The starting design is an antibody Fv set against PapB, a pilus operon regulatory protein from Enterobacteriaceae.

Target: MDGVVSDYNFFLEKSHCSRIRRGVIKPGILTDEQYELLIELSPVYSSKIIYAMRDYLVAGHPRKTVCERHNVSNGYLSTSLKKLYYTNSVVIRLMQIYKSNHQ

Starting design: VH: EVQLQQSGAELVKPGASVKLSCTASGFTFIIYIVHWVKQRPEQGLEWIGRIVPILGVVKYDPKFQGKATITADTSSNAAYLQLSSLTSEDTAVYFCARQIGIIIYWGQGTLVTVSS VL: DIVLTQSPASLAVSLGQRATISCRASESVYLLKKNYLHWYQQKPGQPPKLLIYRASNLASGIPTRFSGSGSRTDFTLTINPVEADDVATYYCQQGLFFSWAFGGGTKLEIK

In silico complex, binder last:
Amino acid sequence: MDGVVSDYNFFLEKSHCSRIRRGVIKPGILTDEQYELLIELSPVYSSKIIYAMRDYLVAGHPRKTVCERHNVSNGYLSTSLKKLYYTNSVVIRLMQIYKSNHQ
Amino acid sequence: EVQLQQSGAELVKPGASVKLSCTASGFTFIIYIVHWVKQRPEQGLEWIGRIVPILGVVKYDPKFQGKATITADTSSNAAYLQLSSLTSEDTAVYFCARQIGIIIYWGQGTLVTVSS
Amino acid sequence: DIVLTQSPASLAVSLGQRATISCRASESVYLLKKNYLHWYQQKPGQPPKLLIYRASNLASGIPTRFSGSGSRTDFTLTINPVEADDVATYYCQQGLFFSWAFGGGTKLEIK
Repeated sequence: MDGVVSDYNFFLEKSHCSRIRRGVIKPGILTDEQYELLIELSPVYSSKIIYAMRDYLVAGHPRKTVCERHNVSNGYLSTSLKKLYYTNSVVIRLMQIYKSNHQ
Repeated sequence: EVQLQQSGAELVKPGASVKLSCTASGFTFIIYIVHWVKQRPEQGLEWIGRIVPILGVVKYDPKFQGKATITADTSSNAAYLQLSSLTSEDTAVYFCARQIGIIIYWGQGTLVTVSS
Repeated sequence: DIVLTQSPASLAVSLGQRATISCRASESVYLLKKNYLHWYQQKPGQPPKLLIYRASNLASGIPTRFSGSGSRTDFTLTINPVEADDVATYYCQQGLFFSWAFGGGTKLEIK
């Protein structure tokens, strides 16, 4: 395993589920621009999974449909989504810090 | 004005290690990417790797895996490149670049010379 | 790992003429409706300077005589007309997944 995913694997394995849950994204609510920015920061490097997650998070298609259309396992989709949810949880916390500093 | 300041030129012996720094001033973003790029004398640009400092996520070009270590310190607004087991092929200018979306700020480069 | 092949390695062009530099990627750099292929100019002793981003978009402050075209794997930088200030080395760079790779470079000289 290269060093690219080591910090994310550490968080996923240490049961920091509450931080991931704070960053969970309802399917269908992201814009393409928001999605692209989250992908930019996250250790996700497969076009296949990136297009699958877009169909889920931006277009709002059901998980089963997304997995079948893109030929990805439900486990792979879940693991990849958790990476985005963790990144999003960090972004949300930073936005709160910025908001406090501007008030 | 955003300015990237890289550490000064290094003259080092084969087998040693060196740690280069890249510090920003006038830079207020806390979400950004730092890249390191190598350029050997009169040769092209080689991407070494990148770090997302706030997340601690690092990715290397396979060619530099084991050679380079990229770290960052968000409190001092600095990023670092450590090169180990230096050989003459490591003689190069090393650039840092900070990226926010399509905006990229480049450092001036640091010359590392490896000579016996 | 995406490999970028630039051609030619060097190019001599008369002032006022057209220079054309090509870049071929070993894999598509197209993702989410964007081509993650960029062009840089570098002069001796300086860091690279962005000319064109996402295949065809002119970077801020860059003259309109620079243009880019292409998609997916095949890209072209065009300089028309070539001026004396354009003597430099030009690189294509892919930024897919914000992981960079550079082409081998093209040295432009004036005849």

Numbering runs sequentially along each chain, and binder residues are labelled heavy or light. Heavy CDR-H1 and CDR-H2 rest on a hydrophobic patch around target Leu41, Val90 and Leu94. The light loops cover target Tyr45, Ile50 and Tyr51 and reach Glu36 and Glu40.

All structures are predictions, and every effect comes from comparing modelled interfaces, not from measurement. Each variant is judged against the reference, the best design so far.

## Light 34 and 98

What do light Lys34→His and Phe98→Arg do?

Result: Predicted affinity holds steady. The salt bridge from light 34 to target Glu36 becomes a hydrogen bond. Light Arg98 lies against target Glu40 as phenylalanine did, without forming a salt bridge.

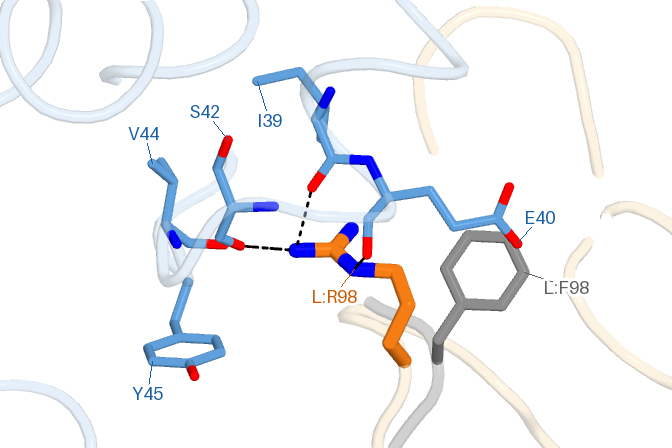
Light Phe98→Arg near target Glu40 and Tyr45, with the old side chain gray, the new one orange and target residues blue. The close-ups each come from a single predicted structure, whose polar contacts are dashed; the text goes by what most predictions agree on, which may be fewer bonds.

## Light 30

How does light Tyr30→Thr fare?

Result: Predicted affinity falls sharply, and no reliable pose emerges. The tyrosine only grazes target Tyr51, so contacts do not explain the loss. Its ring may support the shape of CDR-L1.

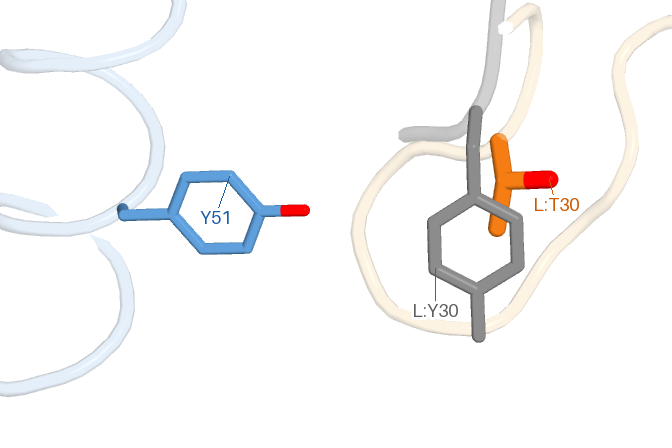
Light Tyr30→Thr beside target Tyr51.

## Light 36

What happens with light Tyr36→Arg?

Result: It is predicted to improve binding greatly, and becomes the reference. The tyrosine had no stable target contact, while arginine lies against target Glu36 and forms a salt bridge. Its reach and positive charge probably suit this acidic spot. Heavy Arg50 also gains a hydrogen bond to the backbone of target Glu40.

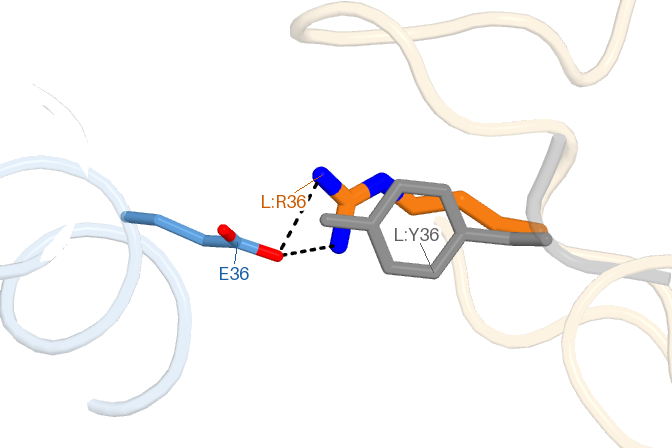
Light Tyr36→Arg beside target Glu36.

## Light 32

What follows from light Leu32→Trp?

Result: The substitution is predicted to impair binding severely, leaving no dependable pose. Leucine nestles among target Tyr35, Glu36, Ile50 and Tyr51, with a backbone hydrogen bond to Tyr51. Tryptophan is probably too bulky for that space.

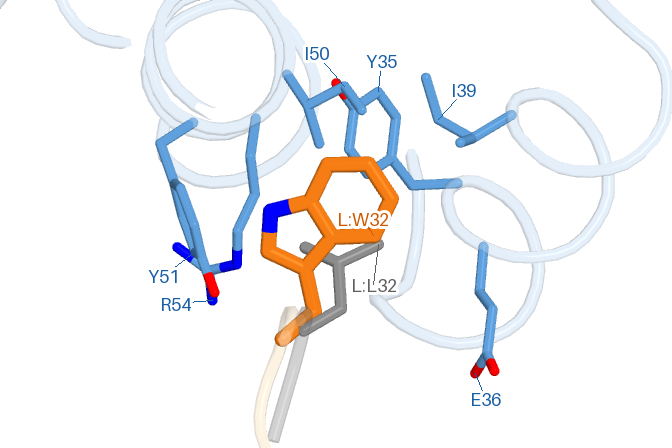
Light Leu32→Trp overlaid on the earlier pose, among target Tyr35, Glu36, Ile50 and Tyr51.

## Heavy 30

Does heavy Ile30→Pro change anything?

Result: Predicted binding is essentially unchanged. Proline keeps the contact with target Leu94 and gives up Tyr98. Heavy Ile31 and Ile54 pick up hydrophobic contacts nearby, which may compensate.

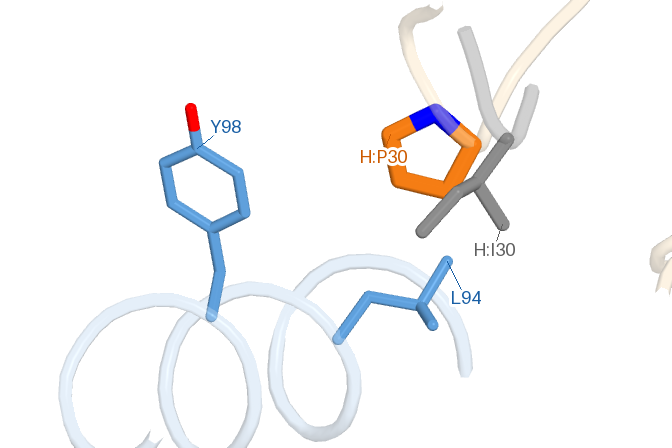
Heavy Ile30→Pro beside target Leu94 and Tyr98.

## Light 32 and 98

What about light Leu32→Tyr with Phe98→Gln?

Result: Predicted affinity drops steeply. Light Tyr32 reaches target Arg54 but loses leucine's packing and backbone hydrogen bond with Tyr51. Light Gln98 trades contacts with target Leu41, Ser42 and Pro43 for hydrogen bonds to the target backbone. Either could be responsible, though the tryptophan result suggests light 32 accommodates large rings poorly.

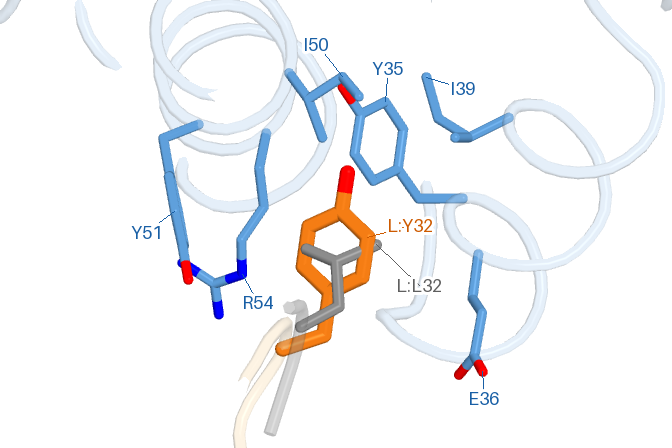
Light Leu32→Tyr among target Tyr35, Ile50, Tyr51 and Arg54.

## Heavy 56 and light 34

How do heavy Gly56→Arg and light Lys34→Thr compare?

Result: The variant is about level in predicted affinity. Heavy Arg56 merely brushes the target's N-terminus, which glycine did not engage. Light Thr34 gives up the salt bridge to target Glu36, perhaps affordable because light Arg36 also pairs with it.

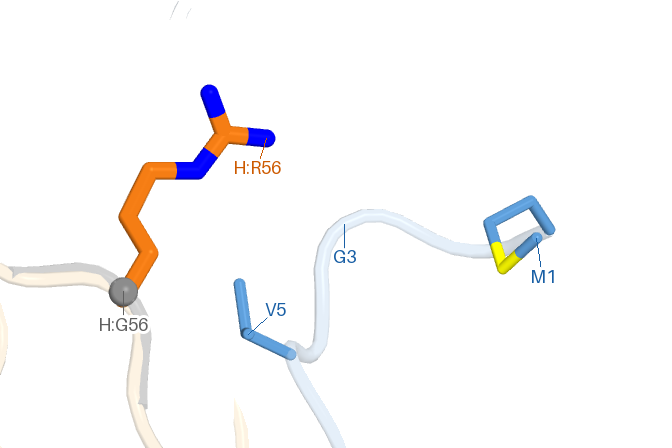
Heavy Gly56→Arg near target Met1, Gly3 and Val5.

## Heavy 33

What is the effect of heavy Ile33→Glu?

Result: Predicted affinity falls a long way, and the pose becomes uncertain. Isoleucine sits against target Leu41. Glutamate would put a negative charge on that hydrophobic surface and next to target Glu40, both probably unfavorable.

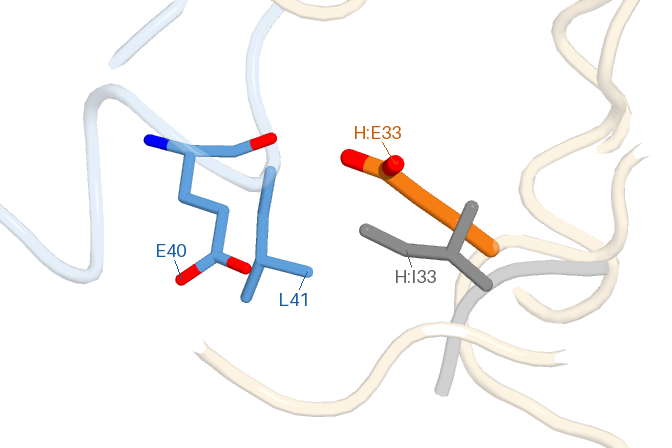
Heavy Ile33→Glu overlaid on the earlier pose, beside target Glu40 and Leu41.

## Heavy 59

And heavy Lys59→Phe?

Result: This is predicted to impair binding. Lysine rests on target Tyr45, whereas phenylalanine finds no lasting contact, and light Phe98 slips off target Leu41 and Ser42. A flexible chain may settle against the tyrosine more easily than a rigid ring.

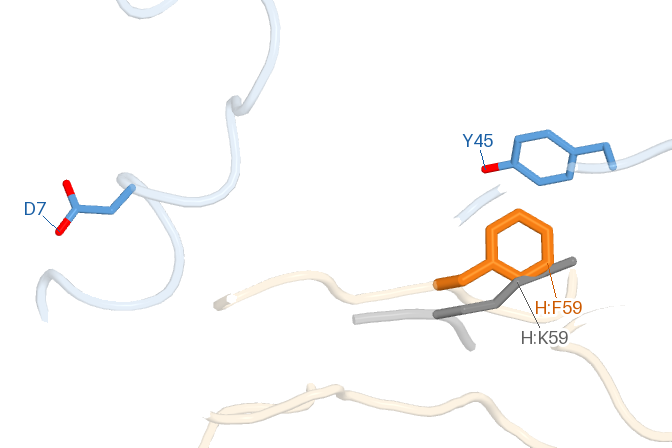
Heavy Lys59→Phe near target Asp7 and Tyr45.

## Heavy 30 and 54

What comes of heavy Ile30→Trp with Ile54→Tyr?

Result: Predicted affinity falls heavily. The pose shifts: heavy Trp30 leaves target Leu94 and Tyr98, and heavy Tyr54 leaves Val90, only skimming Tyr86. Heavy Ile33 and Leu55 also come off target Leu41. One or both rings may be too large for this patch.

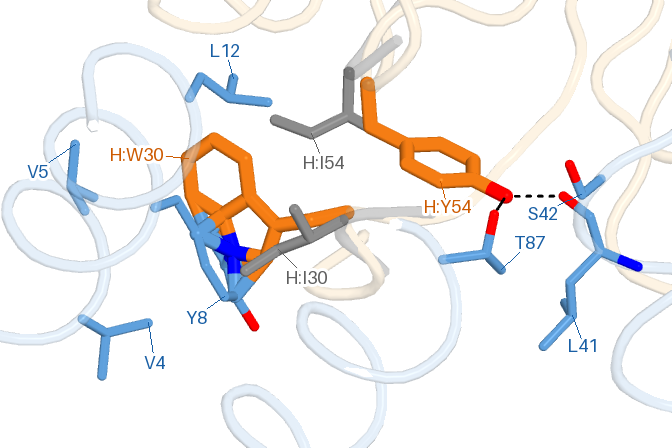
Heavy Ile30→Trp and Ile54→Tyr near target Tyr8, Leu41 and Thr87, with the old binder overlaid on the new pose.

## Light 33 and 97

How do light Lys33→Asp and Phe97→Leu fare?

Result: The pair is predicted to improve binding and is carried forward. Light Lys33 made only glancing contacts, while aspartate forms a salt bridge with target Arg54, despite approaching the like-charged target Asp32. As the pose shifts, light 97 moves from target Tyr45, Ser47 and Ile50 to Glu36, Ile39 and Glu40. The charge pairing is a plausible contributor, but neither substitution is tested alone.

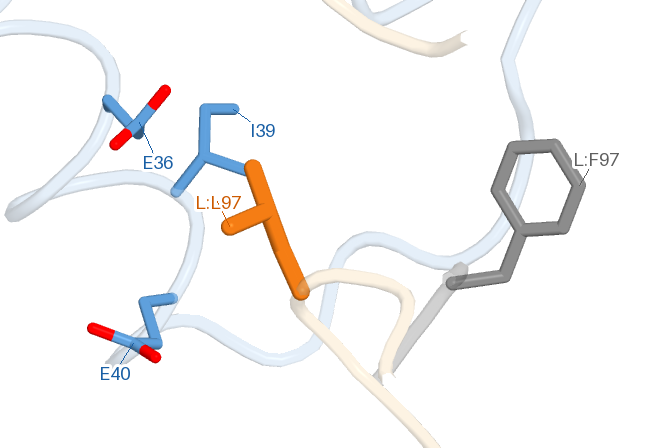
Light Phe97→Leu near target Glu36, Ile39 and Glu40, with the old binder overlaid on the new pose.

## Heavy 30 and light 96

What does heavy Ile30→Pro do alongside light Leu96→Tyr?

Result: Predicted affinity rises, and both enter the reference. Heavy Pro30 keeps target Leu94 and Tyr98, while light 96, previously without steady contact, just brushes target Ser47. Light Leu97 moves onto target Tyr45, and light Asp33 no longer crowds target Asp32. Proline alone was neutral in an earlier design, so the gain may reflect these indirect adjustments.

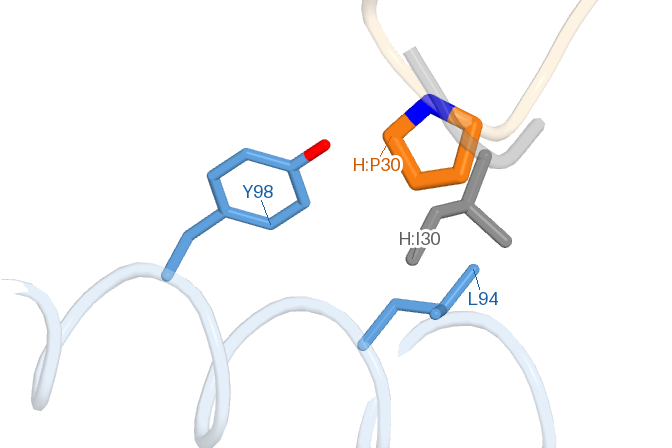
Heavy Ile30→Pro beside target Leu94 and Tyr98, with the old binder overlaid on the new pose.

## Heavy 54 and 101

What happens with heavy Ile54→Val and Gly101→Leu?

Result: Binding is predicted to improve, making this the reference. Heavy Val54 holds target Val90 and Leu94 as isoleucine did. Where glycine offered no side chain, heavy Leu101 packs against target Val4, Asp7, Tyr8 and Leu37. Covering this largely hydrophobic surface is a likely explanation, although the two effects are not separated.

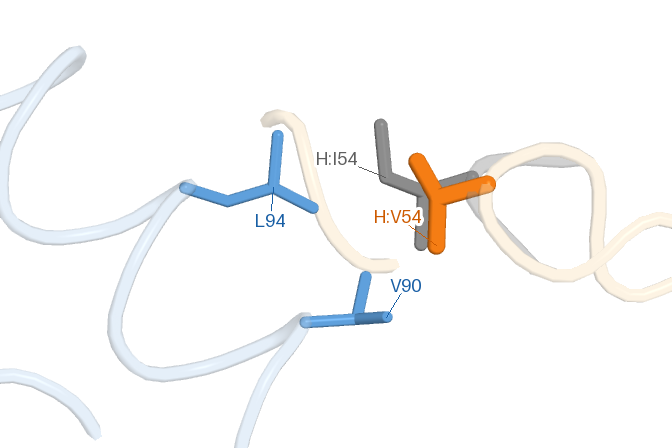
Heavy Ile54→Val beside target Val90 and Leu94, with the old binder overlaid on the new pose.

## Heavy 52 and light 31

What about heavy Val52→Ala with light Leu31→Met?

Result: Predicted affinity falls. Heavy Ala52 still meets target Leu41, but heavy Leu55 no longer does. Light Met31 loses leucine's contact with target Ser47 and scarcely reaches Tyr51. Looser packing at either site could account for the decline.

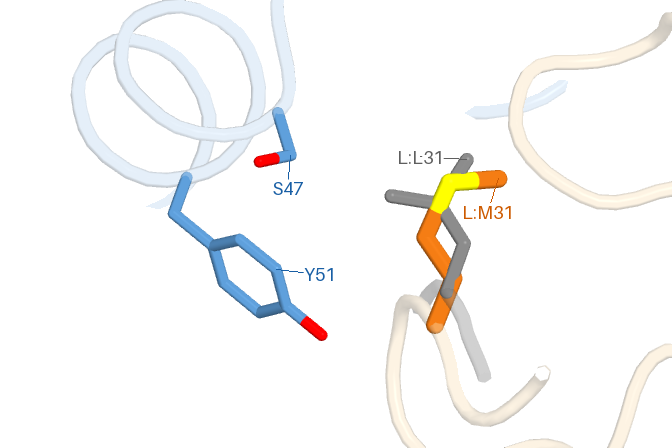
Light Leu31→Met near target Ser47 and Tyr51.

## Heavy 27 and light 34

Do heavy Phe27→Ile and light Lys34→Asn matter?

Result: Predicted binding barely moves. Heavy 27 stays peripheral, grazing target Met1 instead of Tyr98. Light Asn34 drops the salt bridge to target Glu36, again suggesting that this lysine is replaceable.

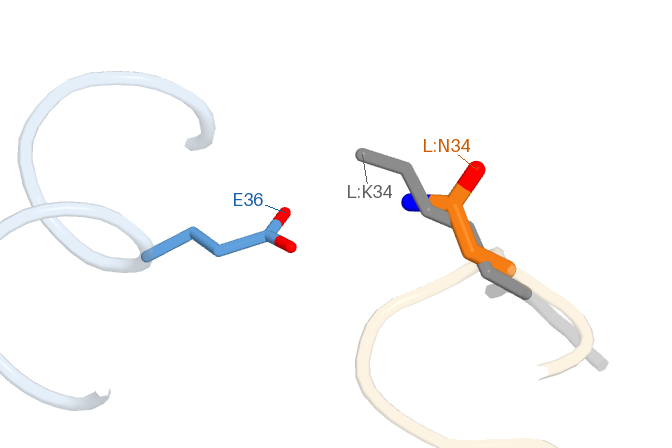
Light Lys34→Asn beside target Glu36.

## Heavy 31 and light 33

How do heavy Ile31→Met and light Asp33→Glu compare?

Result: Together they are predicted to impair binding. Light Glu33 preserves the salt bridge to target Arg54. Heavy Met31 keeps target Leu41 and Val91 but exchanges Tyr8 and Met95 for Leu94, and heavy Phe29 also loses Met95. That points tentatively to the methionine.

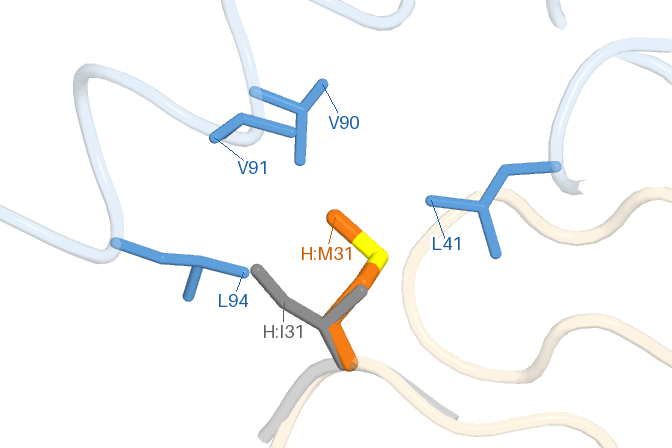
Heavy Ile31→Met among target Leu41, Val91 and Leu94, with the old binder overlaid on the new pose.

## What the target wants

The best design overall carries heavy Pro30, Val54 and Leu101 with light Asp33, Arg36, Tyr96 and Leu97. Its modelled interface is confident, and its predicted affinity is far above that of the start.

Final design: VH: EVQLQQSGAELVKPGASVKLSCTASGFTFPIYIVHWVKQRPEQGLEWIGRIVPVLGVVKYDPKFQGKATITADTSSNAAYLQLSSLTSEDTAVYFCARQILIIIYWGQGTLVTVSS VL: DIVLTQSPASLAVSLGQRATISCRASESVYLLDKNRLHWYQQKPGQPPKLLIYRASNLASGIPTRFSGSGSRTDFTLTINPVEADDVATYYCQQGYLFSWAFGGGTKLEIK

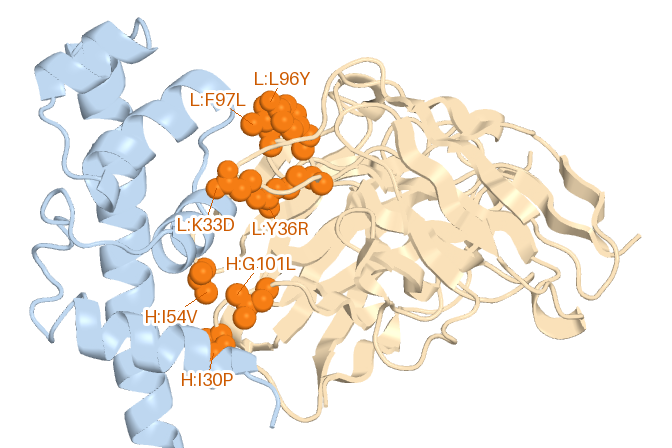
The final complex, with the target pale blue, the binder pale orange and side chains that differ from the start as orange spheres.

On the heavy chain, the predictions favor compact hydrophobic side chains at 30, 31, 33, 52, 54 and 55, covering the surface from target Leu41 to Val90, Leu94 and Tyr98. They also favor leucine at heavy 101 against target Val4, Tyr8 and Leu37, and lysine at heavy 59 against Tyr45.

On the light chain, they favor leucines at 31 and 32 around target Tyr51, and a retained Tyr30. Light Arg36, paired with target Glu36, gives the clearest single gain, and light Asp33 complements target Arg54. Light 34 appears tolerant.

The predictions argue against negative charge at heavy 33, phenylalanine at heavy 59, threonine at light 30 and large rings at light 32. On the evidence of paired substitutions only, they also discourage aromatics at heavy 30 and 54, alanine at heavy 52, and methionine at position 31 of either chain.